The target is a DUF3052 domain-containing protein from Aquimarina.

Target sequence: MEASKIFKKLLVHKANRLLIYNAPDHYEAICHGISFDRQFTNAEKNVYDFIQIFAQKQEELEAVLPQIIPYATYDGLFWICYPKGTGNIKSNINRSTTWEAFSLINYKPVTQVAIDQTWTAMRGRPVDRVGK

Starting minibinder sequence: HPMTEEDKLRRRFRILWIEFLEVMERMEERRRSGSASGSSTARDIAELLELYRKMMKVEARMERRRRRQQ

All structures described here are computed models of the binder with its target, and every outcome is a prediction drawn from them rather than a measurement.

The first variant changes binder isoleucine 18 to tyrosine, which is predicted to be severely damaging. In the starting design, Ile18 lies in the first helix and rests against target Phe7 and His13. With tyrosine, no reliable binding arrangement emerges, possibly because the large ring cannot fit there. The starting design remains the reference, the best design so far.

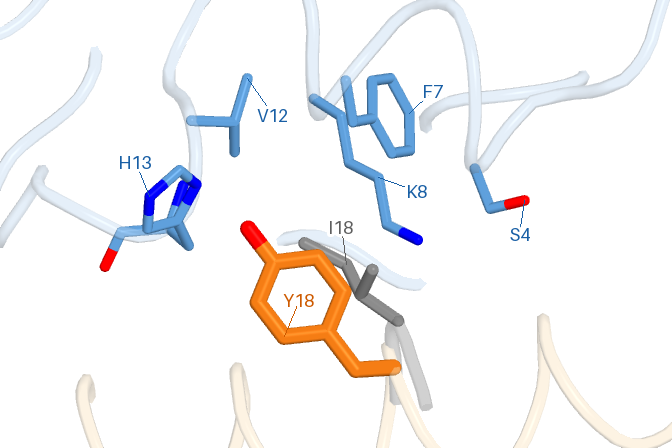
Isoleucine 18 to tyrosine near target Phe7 and His13, with the old side chain in gray, the new one in orange and target residues in blue. Here and below, any dashes link polar atoms that lie close in one sampled model; the text counts only contacts that most of the models share.

Changing histidine 1 to arginine and arginine 11 to lysine is predicted to be advantageous. At the binder's N-terminus, Arg1 trades a contact with target Val47 for a salt bridge to Glu44, although it also approaches the like-charged Arg17. In the first helix, Arg11 only grazed target residues 13 to 16, whereas Lys11 lies against Lys14 and hydrogen-bonds to its backbone and to Asn16. Either substitution could supply the gain, and both enter the reference.

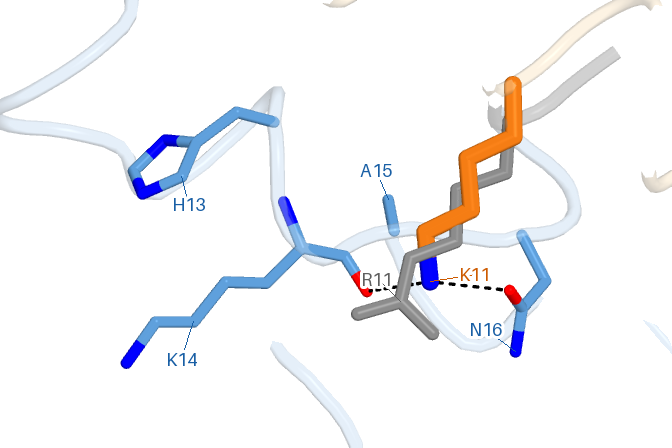
Arginine 11 to lysine beside target His13, Lys14, Ala15 and Asn16.

For leucine 21 to alanine with glutamate 22 to aspartate, the predicted effect is severely damaging. In the reference, these first-helix residues provide a hydrophobic contact with target Phe7 and a salt bridge to target Lys8, respectively. The variant has no dependable docked position. Both replacements are shorter and may fall short of their partners, but their effects cannot be separated.

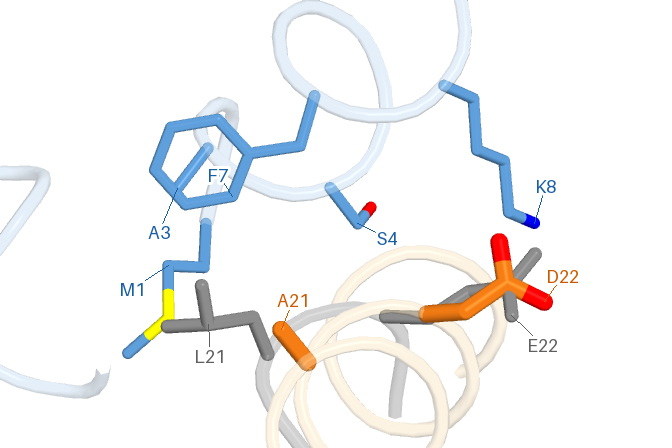
Leucine 21 to alanine and glutamate 22 to aspartate, with target Ser4, Phe7 and Lys8.

Serine 35 to threonine is predicted to be tolerated, with no appreciable change. Neither residue at this binder loop position makes lasting contact with the target, and serine is retained.

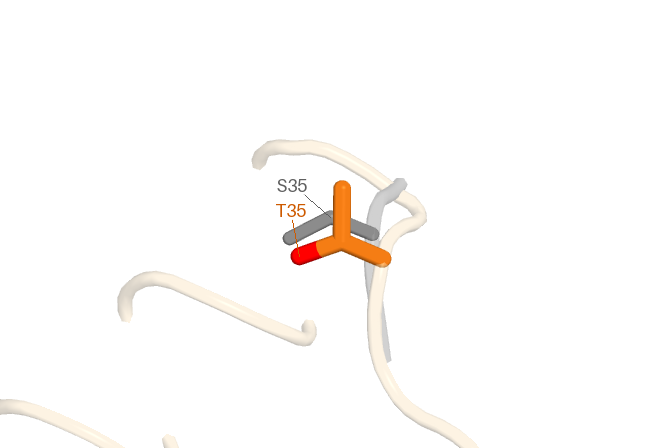
Serine 35 to threonine, with no target residue near enough to show.

A variant combining methionine 3 to valine and tryptophan 17 to phenylalanine is predicted to be advantageous. Val3, in the N-terminal loop, keeps methionine's contact with target Asn16. Phe17, in the first helix, preserves the contacts with target His32 and Gly33 and adds Ile34, so the smaller ring may sit better against this loop. Elsewhere, binder Ile18 gains contact with target Lys8, and binder Lys11 loses its hydrogen bond to Asn16. Neither substitution is tested alone, and the pair is carried forward.

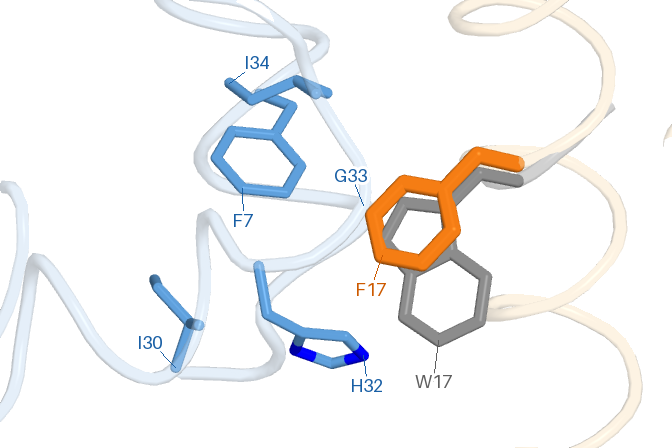
Tryptophan 17 to phenylalanine beside target His32, Gly33 and Ile34.

Serine 33 to threonine, in the first helix, is predicted to be neutral. Neither side chain engages the target. Binder Glu22 gains some packing against target Lys8 without evident benefit, and the reference is unchanged.

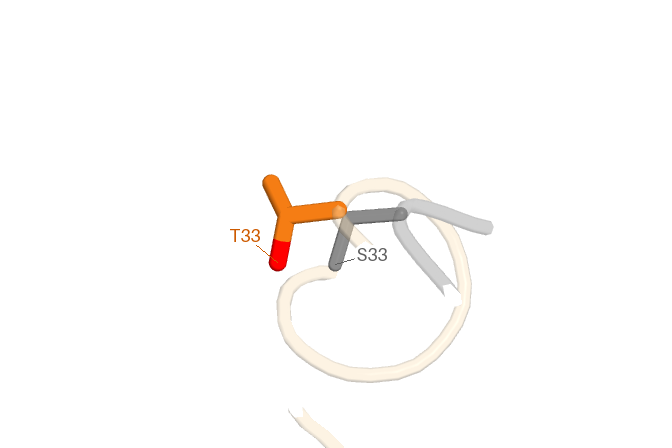
Serine 33 to threonine, with no target residue within drawing range.

Replacing arginine 14 with leucine and leucine 21 with arginine is predicted to be severely damaging. Binder Arg14 ordinarily lies along target Val12 and Ile34 and hydrogen-bonds to the backbone of Ala15, while Leu21 meets Phe7. The variant yields no credible docking. Leucine cannot form that side-chain hydrogen bond, and arginine brings charge to an aromatic contact, so either could be responsible. Both variants that replace Leu21 fare badly, though each carries a second substitution.

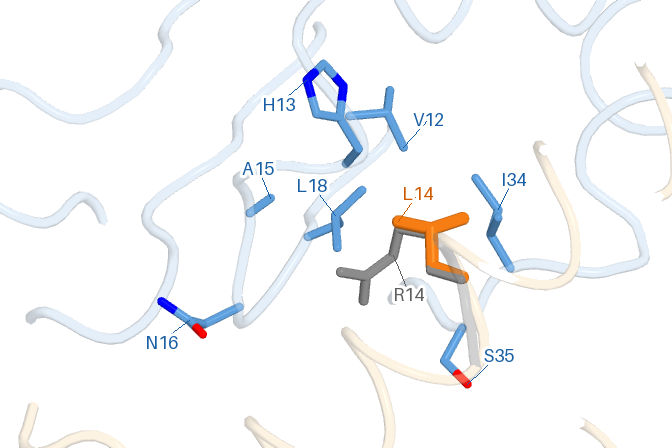
Arginine 14 to leucine near target Val12, Ala15 and Ile34, with the variant superimposed on the earlier design's pose.

Aspartate 7 to glutamate is predicted to be advantageous. Asp7, in the binder's first helix, sits against target Arg17, whereas Glu7 only brushes Asn16, Arg17 and Val47. The salt bridge from binder Arg1 to target Glu44 also disappears. These contacts do not explain the gain, although glutamate generally suits a helix better than aspartate does. This variant becomes the reference.

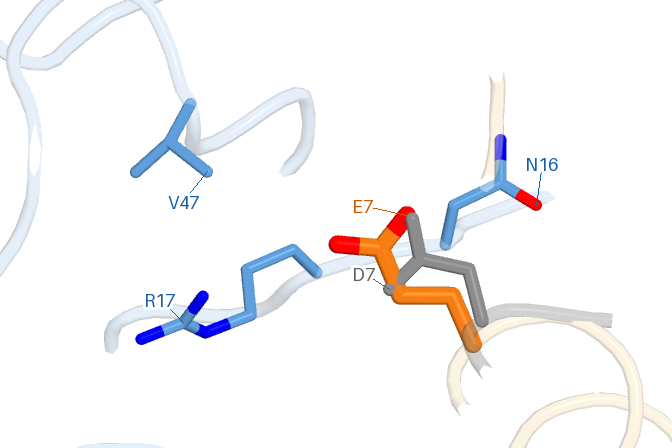
Aspartate 7 to glutamate near target Asn16, Arg17 and Val47.

Tyrosine 52 to serine is predicted to be tolerated, scarcely altering the outcome. This second-helix position has no persistent target contact with either residue, and the substitution is not adopted.

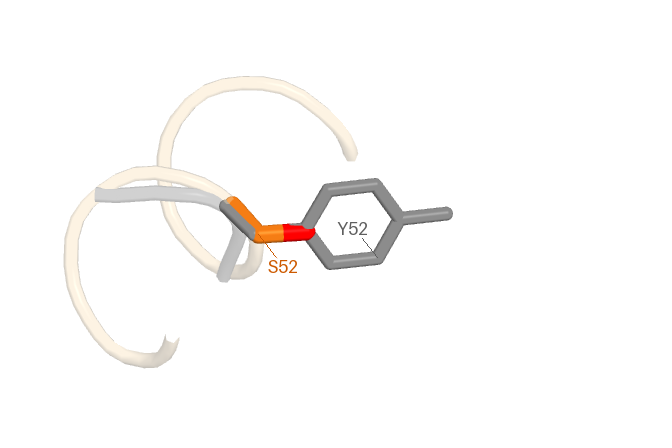
Tyrosine 52 to serine, with no target residue close by.

Together, arginine 10 to methionine and lysine 11 to methionine are predicted to be severely damaging. The binder adopts a different pose. Position 10 loses its contact with target Ser35, and Met11 meets Phe7, His13 and Ile34 instead of bonding to the backbone of Lys14. Exchanging two charged residues for hydrophobic ones may remove a polar anchor and encourage a less favorable placement of the helix.

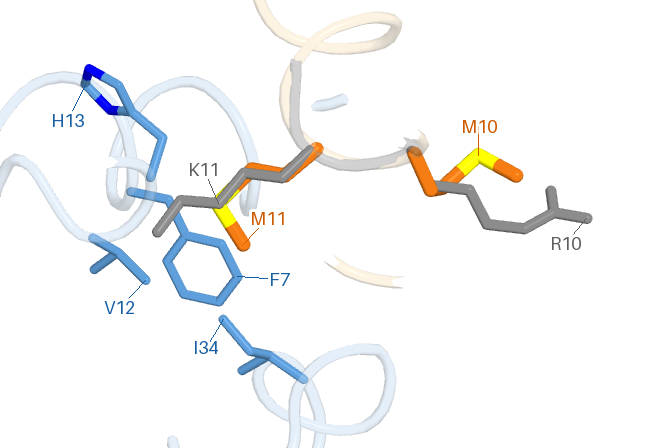
Arginine 10 to methionine and lysine 11 to methionine near target Phe7, His13 and Ile34, with the old binder superimposed on the variant's pose.

The pairing of glutamate 29 to arginine with arginine 31 to leucine is predicted to be neutral. Neither first-helix position steadily touches the target in the reference, and Leu31 stays clear. Arg29 forms a salt bridge with target Glu2 but also comes close to target Lys5, so attraction and repulsion may cancel. Neither substitution is kept.

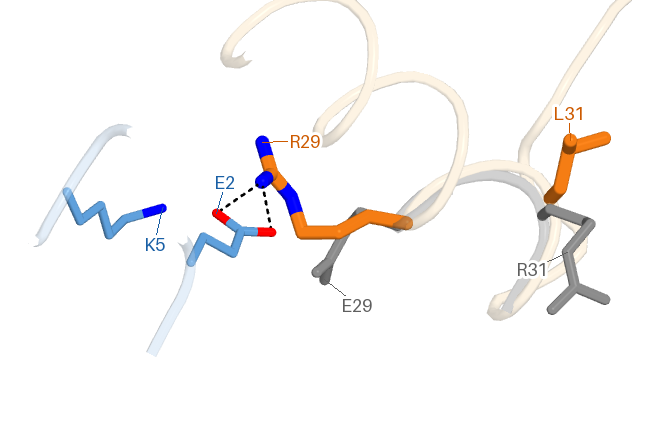
Glutamate 29 to arginine and arginine 31 to leucine, with target Glu2 and Lys5.

Glutamate 7 to aspartate with glutamate 25 to tyrosine is predicted to be severely damaging. Asp7 regains its contact with target Arg17 but reverses an earlier gain. Glu25, in the first helix, hydrogen-bonds to the backbone of target Ala3 and Ser4 and to the Ser4 side chain, an arrangement suited to a carboxylate at the start of a target helix. Tyr25 retains only the contact with target Glu2, and binder Ile15 loses touch with His13. The missing hydrogen bonds probably add to the cost of the reversal, outweighing any relief of repulsion from Glu2.

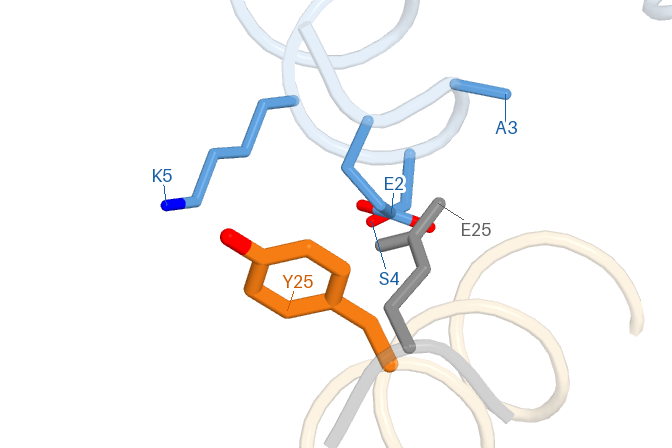
Glutamate 25 to tyrosine beside target Glu2, Ala3, Ser4 and Lys5.

Lysine 54 to leucine is predicted to be tolerated, without gain. Neither residue reaches the target from the second helix, and the reference keeps lysine.

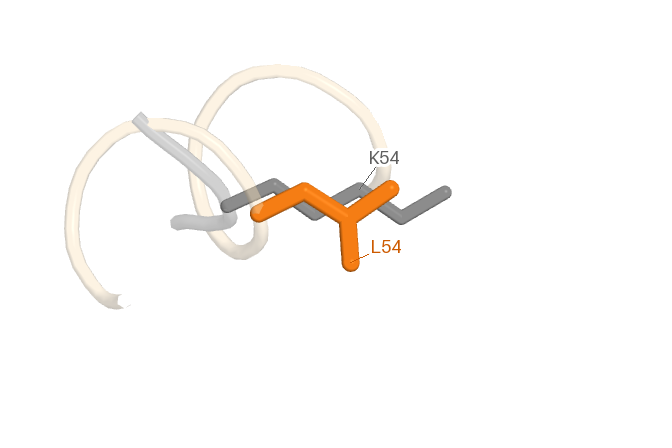
Lysine 54 to leucine, with no target residue near enough to appear.

When glutamate 7 to tyrosine accompanies phenylalanine 17 to tyrosine, the result is predicted to be damaging. Tyr7 packs against target Arg17 and hydrogen-bonds to it, while binder Tyr17 keeps Gly33 and Ile34 but loses His32. The added hydroxyl at position 17 may disturb the ring's fit, though the cause is not isolated. As with Asp7, closer contact with Arg17 does not come with a better prediction.

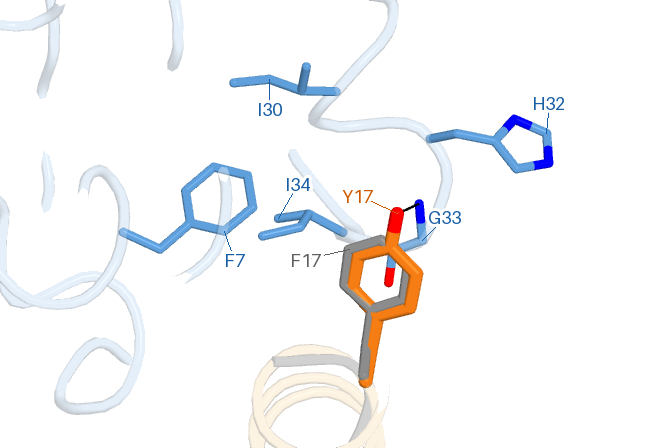
Phenylalanine 17 to tyrosine near target His32, Gly33 and Ile34.

Arginine 10 to glutamate with phenylalanine 20 to tyrosine is predicted to be neutral. Glu10 preserves the contact with target Ser35, and position 20, in the same helix, stays out of the interface. Positive charge therefore seems unnecessary at position 10, which casts more suspicion on Met11 in the double-methionine variant. The reference stands.

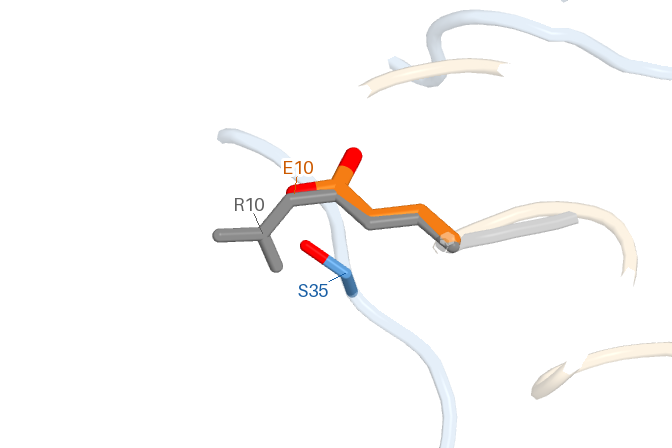
Arginine 10 to glutamate beside target Ser35.

Serine 37 to threonine and valine 58 to threonine are together predicted to be tolerated, with little effect. These binder positions, in a loop and the second helix respectively, form no stable target contacts before or after, and neither substitution is carried forward.

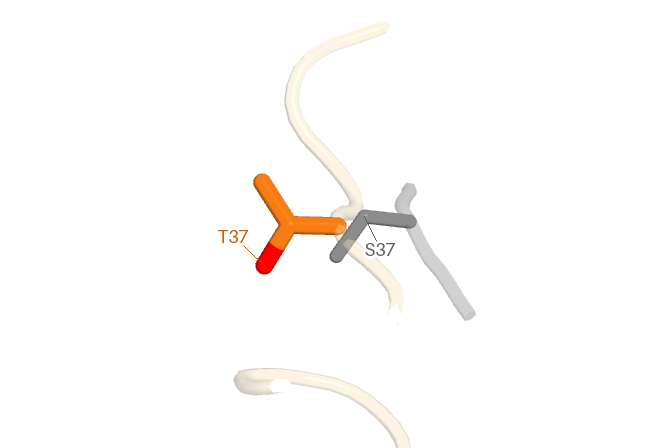
Serine 37 to threonine, with no target residue in range.

Combining arginine 10 to leucine with isoleucine 18 to leucine is predicted to be severely damaging. Leu10 still touches target Ser35. Leu18 keeps Phe7 and His13 but loses isoleucine's contacts with Ser4 and Lys8. Binder Lys11 recovers its hydrogen bond to Asn16, yet binder Phe13, Ile15 and Phe17 lose contact with target Gly33, His13 and His32, respectively. Given the tyrosine result, position 18 may need isoleucine's particular shape. Leu10 could also contribute, since both variants with a hydrophobic residue there fare poorly.

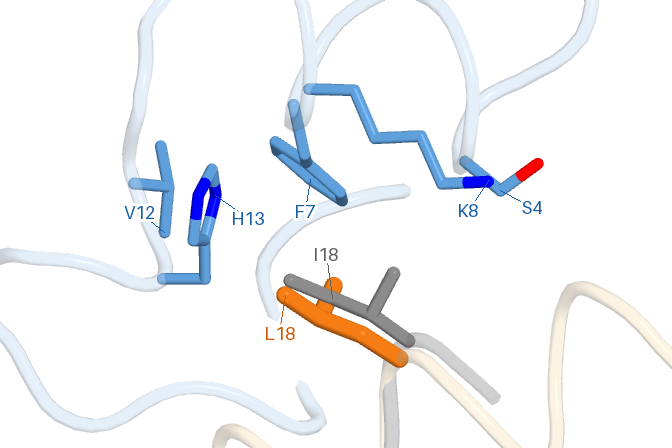
Isoleucine 18 to leucine among target Ser4, Phe7, Lys8, Val12 and His13.

The best design overall is the reference established by aspartate 7 to glutamate. It differs from the start at Arg1, Val3, Glu7, Lys11 and Phe17, has a confidently modeled interface, and is predicted to bind much better.

Final sequence: RPVTEEEKLRKRFRILFIEFLEVMERMEERRRSGSASGSSTARDIAELLELYRKMMKVEARMERRRRRQQ

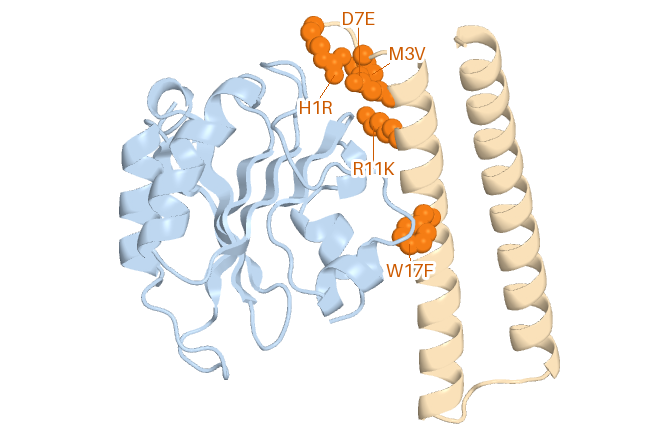
The final complex, with the target in pale blue, the binder in pale orange and side chains that differ from the start as orange spheres.

For this target, the predictions favor a binder helix with closely fitted hydrophobic residues: Ile18 and Leu21 against target Phe7, and Phe17 against the loop from His32 to Ile34, with Phe13 and Ile15 alongside. Polar residues surround them. Binder Lys11 and Arg14 donate hydrogen bonds to the target backbone at Lys14 and Ala15, Glu22 pairs with Lys8, and Glu25 accepts hydrogen bonds at Ala3 and Ser4. Glutamate is preferred at position 7, and position 10 accepts either charge. The predictions argue against tyrosine at position 18 and, less certainly because the substitutions come in pairs, against leucine at 18, tyrosine at 17 or 25, shortening 21 and 22, charge at 21, and hydrophobic residues at 10, 11 or 14. The substitutions examined in the second helix and the connecting loop offer no predicted gain.